Designing a nanobody against a cystatin-type domain of rat kininogen-1

How does a protein grip a surface where greasy side chains, charged groups and exposed backbone lie side by side? Covering hydrocarbon is usually favorable, but any polar group buried along with it gives up water and needs a new partner. That is the problem posed by our target, a kininogen-type cystatin domain of rat kininogen-1, at a site that spans a helix, several strands and neighboring loops.

Here is the target: VDSPELGPVLKHAVEHFNNNTKHTHLFALGEVKSADRQVVAGMNYQIIYSIVQTNCSKEDFPSLHEDCVPLPSGDDGECKGNAFVDIHKTIAGFSDSCEFYPGD

And here is the starting nanobody: DVQLVESGGGLVQAGGSLRLSCAASGFTFSLSLLYWGRQAPGKGREWVSGIQVLLDYKAYASSVKGRFTISRDNAKNTLYLQMNNLKPEDTALYYCAKYEIEDKRPLDYWGQGTQVTVSS

A model of the two together, with the target as the first chain:
Amino acid sequence: VDSPELGPVLKHAVEHFNNNTKHTHLFALGEVKSADRQVVAGMNYQIIYSIVQTNCSKEDFPSLHEDCVPLPSGDDGECKGNAFVDIHKTIAGFSDSCEFYPGD
Amino acid sequence: DVQLVESGGGLVQAGGSLRLSCAASGFTFSLSLLYWGRQAPGKGREWVSGIQVLLDYKAYASSVKGRFTISRDNAKNTLYLQMNNLKPEDTALYYCAKYEIEDKRPLDYWGQGTQVTVSS
Repeated sequence: VDSPELGPVLKHAVEHFNNNTKHTHLFALGEVKSADRQVVAGMNYQIIYSIVQTNCSKEDFPSLHEDCVPLPSGDDGECKGNAFVDIHKTIAGFSDSCEFYPGD
Repeated sequence: DVQLVESGGGLVQAGGSLRLSCAASGFTFSLSLLYWGRQAPGKGREWVSGIQVLLDYKAYASSVKGRFTISRDNAKNTLYLQMNNLKPEDTALYYCAKYEIEDKRPLDYWGQGTQVTVSS
């Protein structure tokens, strides 16, 4: 899991979750639990990762920034993502399946 | 097994600086969400600063922003906290922690901590 593409893929994954979630707050990346890849005229990735609620509401903040603090007692989730990175290093496909774990 | 060992605490006068270190082992450092927390006498644990190592995403509690800087050395599996312009209210046991989800539940592993005492 030392691919230079992994960072951009996970950044995209978190942005995708935040853009599609009905949750009132922005989530940050937690730990990356696994990442696998295959060469297929580009690169396919299968990634298992967690997401962590921050103190930034979507109403007040359009996107994550350095003032968004991950909340240990907040809501968390685990996601399985699939990404295709083409030969031009563009993320040309992405899908995810996330399980949400409400906090207190 | 996850191991987090903090060092660098001590006694310092207000306005001074300290650099804390956290030696980490037993997990993939470069893929992790790591943070510094602190616990002052009579208070609960307070989240101070964190870093998602893969993304180089850094966050700071409002009480320390502009004074503290989180950083790391991936080759040494070591997390740092540079603390500048220290105030008596920064006095606390400082610990580093690893965020984790295990068995569909959030779980934090944390070290024994290093004491920082700021005298006025």

Every structure and every verdict on binding here is computed, and none has been measured. Residues are numbered sequentially along each chain, without an antibody numbering scheme.

In the starting model, the binder's CDR1 loop pairs its backbone with target V32. CDR2 reaches from the target's helix to the loop around target H65, which the binder's framework also touches. CDR3 lies across the strands, near target E31 and D76. Each step mutates the current lead, meaning the best design so far, and is judged against it.

Step 1. We begin in CDR3 with K104R. The lysine forms a salt bridge with target E99 and rests against target Y101. Predicted affinity is essentially unchanged, so the starting design remains the current lead. Arginine keeps the same contacts, which suggests that either long, positive side chain can do this job. Binder Y99 trades its strand contacts for target P70 and P72, but the rearrangement brings no net benefit.

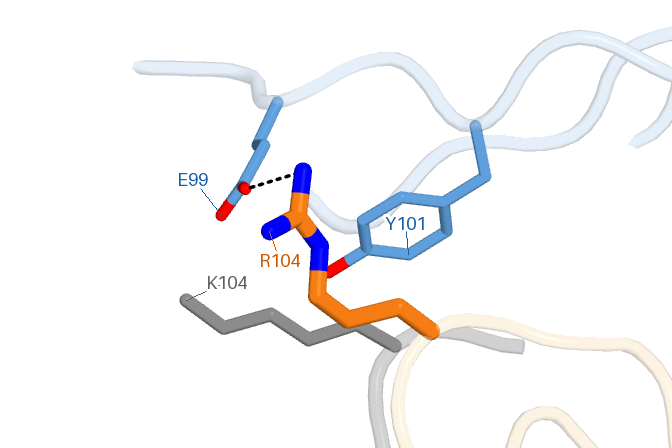
Binder K104R beside target E99 and Y101, with the old side chain in gray, the new one in orange and target residues in blue. The close-ups each come from a single predicted structure, whose polar contacts are dashed; the discussion ignores those that don't recur across predictions.

Step 2. Here Y57R in CDR2 comes together with D103G in CDR3. The tyrosine lies against target L64 and hydrogen-bonds to the backbone of target H65 and C68, while the aspartate has no lasting contact. The calculation favors the pair, and both mutations enter the current lead. R57 preserves the tyrosine's contacts and also reaches target A28, while G103 finds no steady partner. Arginine's hydrogen-bond donors suit exposed backbone carbonyls, and removing an aspartate may help near an acidic surface. We cannot say which mutation deserves the credit.

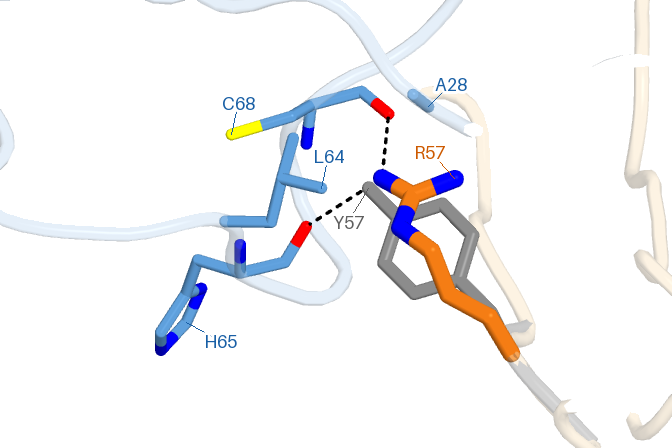
Binder Y57R with target A28, L64, H65 and C68.

Step 3. L107Y changes a CDR3 leucine that makes no steady contact with the target. The calculation is indifferent, and we keep leucine. Tyrosine finds no partner either, so this position probably contributes little to the interface. The salt bridge from binder K104 to target E99 disappears at no evident cost.

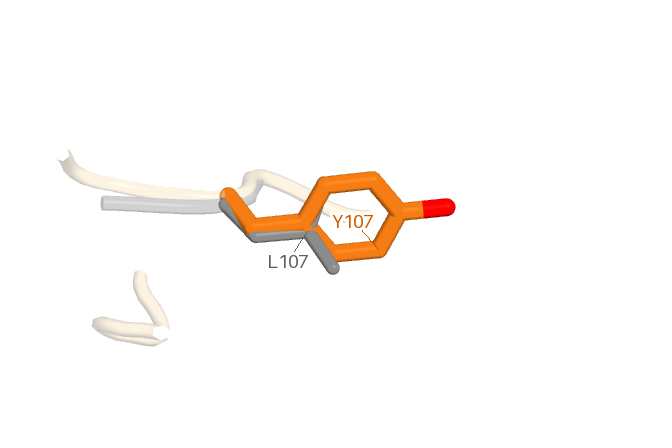
Binder L107Y, with no target residue near enough to draw.

Step 4. E102K reverses a charge in CDR3, where the glutamate has no regular partner on the target. Predicted affinity increases, and K102 joins the current lead. The contacts do not explain why: the lysine makes no steady contact, and binder K104 loses its salt bridge to target E99. One plausible reason is longer-range electrostatics, since CDR3 faces a region containing target E31, D76 and E78.

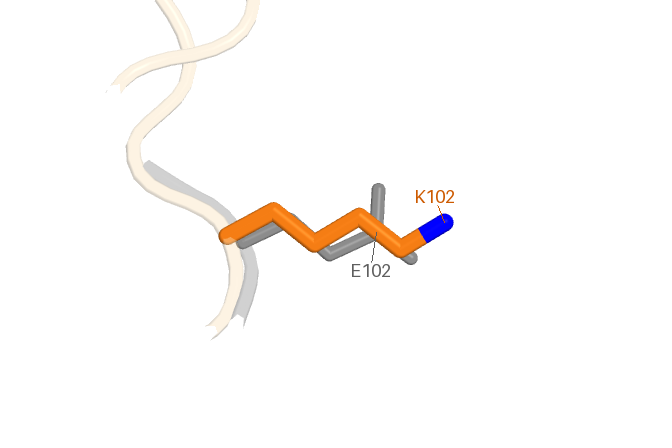
Binder E102K, with no target residue close enough to be shown.

Step 5. Now we combine R57W and K104F. The arginine touches target A28 and L64 and bonds to the backbone of target H65 and C68, while the lysine leans on target Y101. This pair is predicted to destabilize the complex severely, and it is set aside. Tryptophan still covers target A28 and L64, but the backbone hydrogen bonds are gone. F104 meets target P102 instead, and binder Y99 loses its hydrogen bond to target D76. Aromatic bulk seems a poor replacement for those polar links, although either mutation could be responsible.

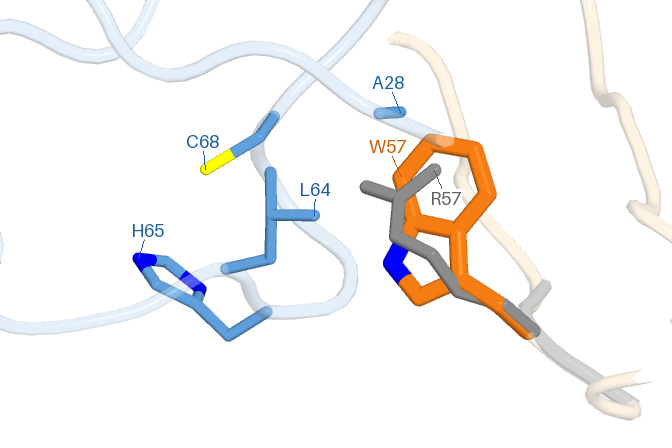
Binder R57W among target A28, L64, H65 and C68.

Step 6. L55V alters a CDR2 leucine that sits against target G7 and K11 on the helix and L29 on a strand. Predicted affinity decreases sharply, so leucine stays. Valine reaches only target L29. Its neighbor, binder L54, lets go of target G7, and binder Y60 loses its backbone pairing with target E66. The likely lesson is reach: valine is hydrophobic too, but it is a carbon shorter and apparently cannot span helix and strand.

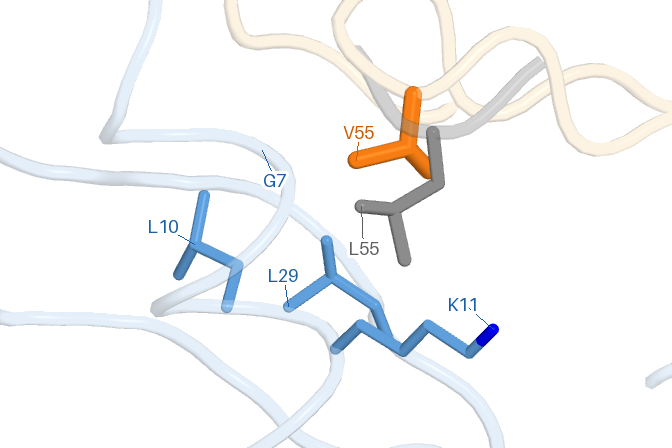
Binder L55V with target G7, L10, K11 and L29.

Step 7. This step pairs A59I in CDR2 with I101K in CDR3. The alanine only grazes target E66, C68 and V69. I101 nestles among target S50, D76, G77 and Y101, while its backbone hydrogen-bonds to target E31 and K33. The combination is disfavored by the calculation, and neither mutation is kept. I59 rests on target V69. K101 touches target D76 and bonds to the backbone of target G74, but gives up the isoleucine's other contacts. A charged tip may be ill suited to that snug position, though the effect of A59I cannot be separated out.

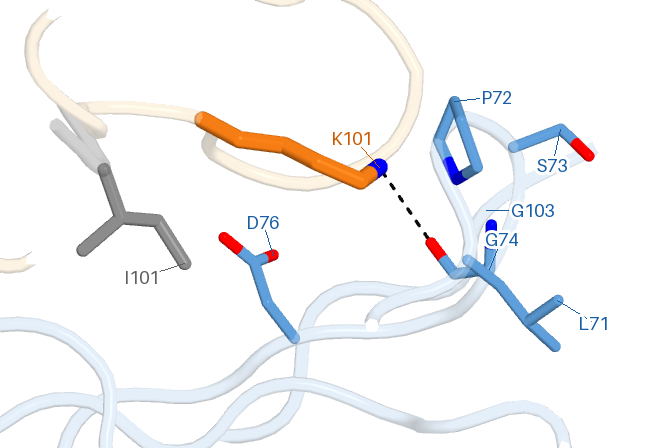
Binder I101K near target P72, S73, G74 and D76, with the old binder laid onto the new pose.

Step 8. G103V adds a side chain to a CDR3 glycine that just brushes target Y101. Predicted affinity holds about level, and the current lead retains glycine. Valine does settle against target Y101, but binder I101 loses its backbone hydrogen bond to target K33. The gain and the loss may simply cancel.

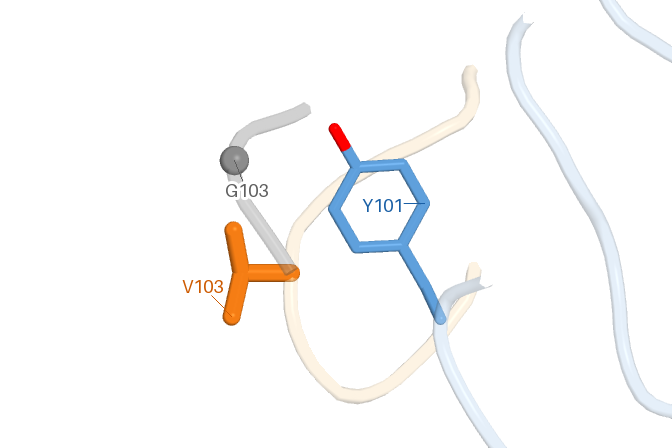
Binder G103V beside target Y101, with the old binder superimposed on the new pose.

Step 9. Y99K and I101R both fall in CDR3. The tyrosine touches target V52 and D76 and hydrogen-bonds to that aspartate, while the isoleucine occupies its niche among target S50, D76, G77 and Y101. Together the mutations are predicted to destabilize the complex, so the current lead stands. K99 bonds to the backbone of target P72 instead. R101 forms a salt bridge with target D76, but loses target S50 and G77 and the backbone bond to target E31. Apparently a new ion pair does not repay the lost fit, though we cannot divide the cost between the mutations.

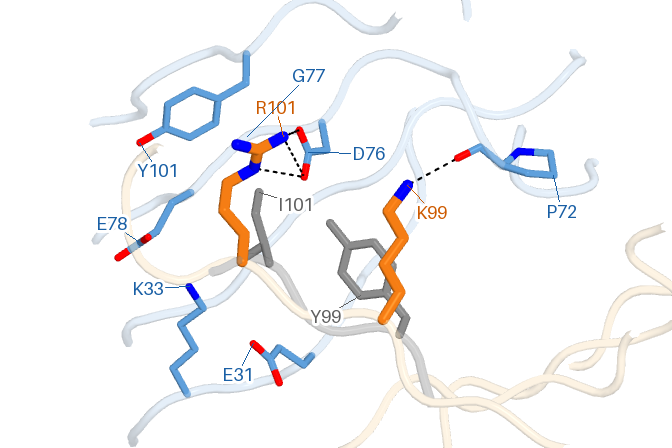
Binder I101R and Y99K with target E31, K33, P72, D76, G77, E78 and Y101.

Step 10. Consider R57F with K104D. Binder R57 holds the backbone of target H65 and C68 and touches target A28 and L64, while binder K104 contacts target Y101. The calculation strongly disfavors this pair, and we discard it. Phenylalanine lies against target L64 and H65, but its ring cannot supply the hydrogen bonds. The new aspartate has no steady partner, and binder Y60 separates from target E66. Both the missing bonds and the added negative charge are plausible causes.

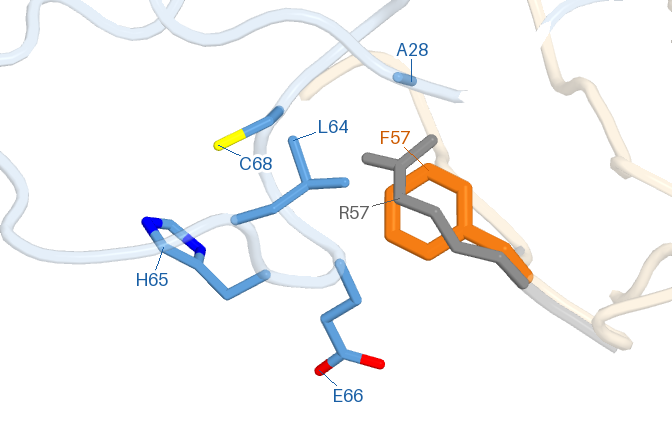
Binder R57F with target A28, L64, H65, E66 and C68.

Step 11. R105F replaces a CDR3 arginine that has only glancing contact with target Y101 and D104. There is a large decrease in predicted affinity, and arginine is retained. Phenylalanine makes no lasting contact, while over in the framework, binder Y60 loses target E66 and binder K65 no longer rests on target D67. The local contacts hardly account for so large an effect. The arginine may matter through its charge or by shaping the loop.

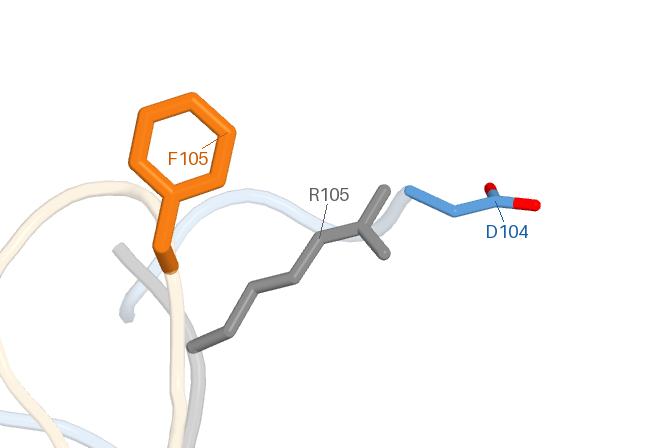
Binder R105F near target D104.

Step 12. R57H changes only the CDR2 arginine, with its contacts to target A28 and L64 and its bonds to the backbone of target H65 and C68. Predicted affinity decreases, and R57 stays in the current lead. Histidine touches target L64 and H65 without making those hydrogen bonds, probably because it is too short. This fits the whole series at this position: tyrosine and arginine bond to the target's backbone, whereas tryptophan, phenylalanine and histidine do not, and appear only in disfavored designs.

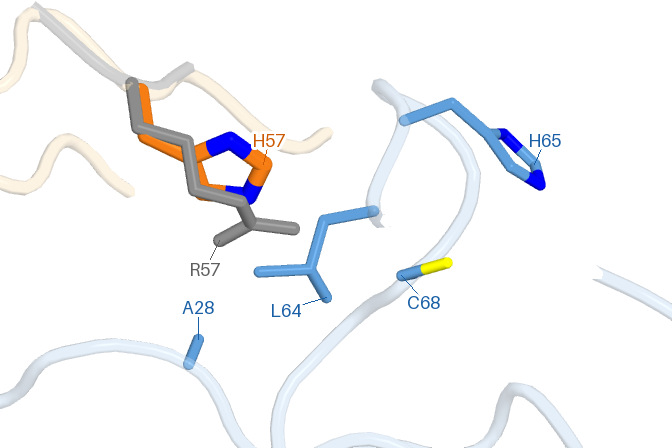
Binder R57H alongside target A28, L64, H65 and C68.

Step 13. I101L moves a branch point in the CDR3 side chain that contacts target S50, D76, G77 and Y101. The mutation is predicted to stabilize the complex slightly, and it enters the current lead. Leucine keeps those contacts, preserves the backbone hydrogen bonds to target E31 and K33, and also touches target E78. The same hydrophobic chemistry in a different shape seems to fit a little more closely.

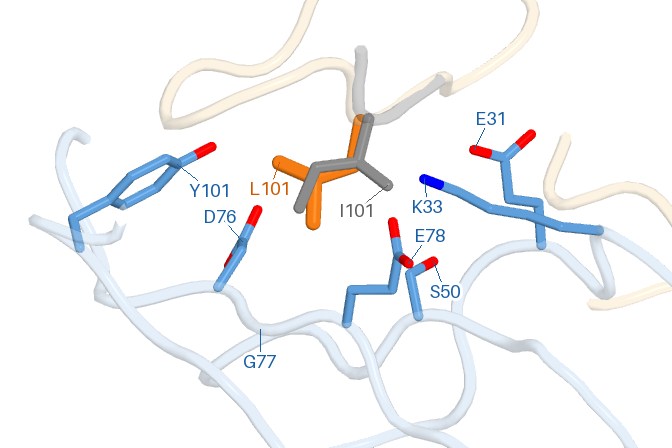
Binder I101L among target E31, K33, S50, D76, G77, E78 and Y101.

Step 14. Q52Y changes a CDR2 glutamine that lies against target L29 and hydrogen-bonds to the backbone of target G30. It is heavily disfavored by the calculation, and glutamine remains. The prediction cannot place this binder reliably, so we have no new contacts to interpret. Perhaps a rigid ring cannot fit where the slender amide approaches the strand.

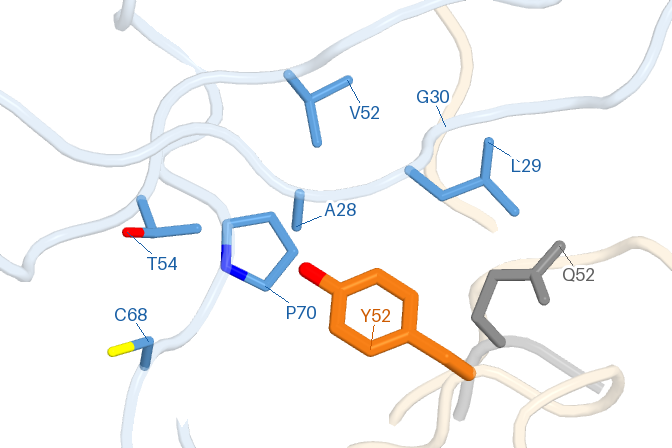
Binder Q52Y with target A28, L29, G30, V52, T54, C68 and P70.

The best design overall is the one from step 13, carrying Y57R, I101L, E102K and D103G. The calculation favors it over the start by a wide margin and models its interface with confidence.

Its sequence is: DVQLVESGGGLVQAGGSLRLSCAASGFTFSLSLLYWGRQAPGKGREWVSGIQVLLDRKAYASSVKGRFTISRDNAKNTLYLQMNNLKPEDTALYYCAKYELKGKRPLDYWGQGTQVTVSS

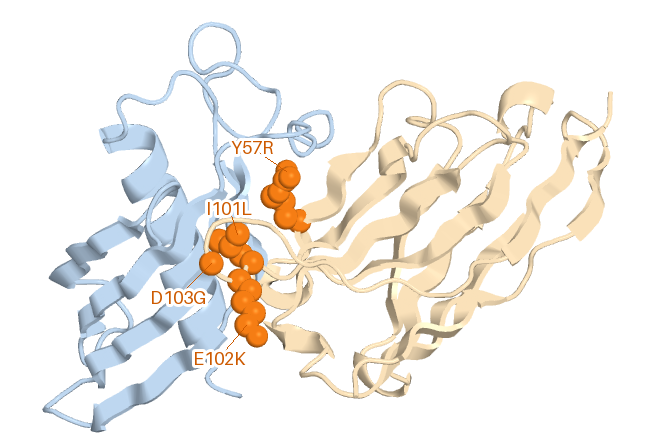
The whole final complex, with the target in pale blue, the binder in pale orange and the side chains that differ from the start as orange spheres.

So what does this target want from a binder? In CDR2, the predictions favor side chains that can reach exposed target backbone and donate hydrogen bonds: glutamine at 52, and arginine at 57, where tyrosine makes the same bonds. Beside them, binder L54 and L55 cover the helix, and position 55 appears to need leucine's length. Binder L31 and L33 in CDR1, and W47, Y60 and K65 in the framework, extend the modelled interface, though no step mutates them.

In CDR3, the predictions favor a branched hydrophobic residue at 101, with leucine narrowly ahead of isoleucine. Nearby, binder Y99 bonds to target D76, and binder K98 pairs with target E31. At the loop's loosely contacting edge, the calculation leans toward positive charge, preferring lysine to glutamate at 102 and arginine to phenylalanine at 105, and accepting either lysine or arginine at 104.

The predictions argue against carrying that positive charge into the closely fitted positions 99 and 101, although that evidence comes from paired mutations. They also argue against shortening the side chain at 55, placing tyrosine at 52, or giving position 57 a ring that covers the target's loop without bonding to its backbone.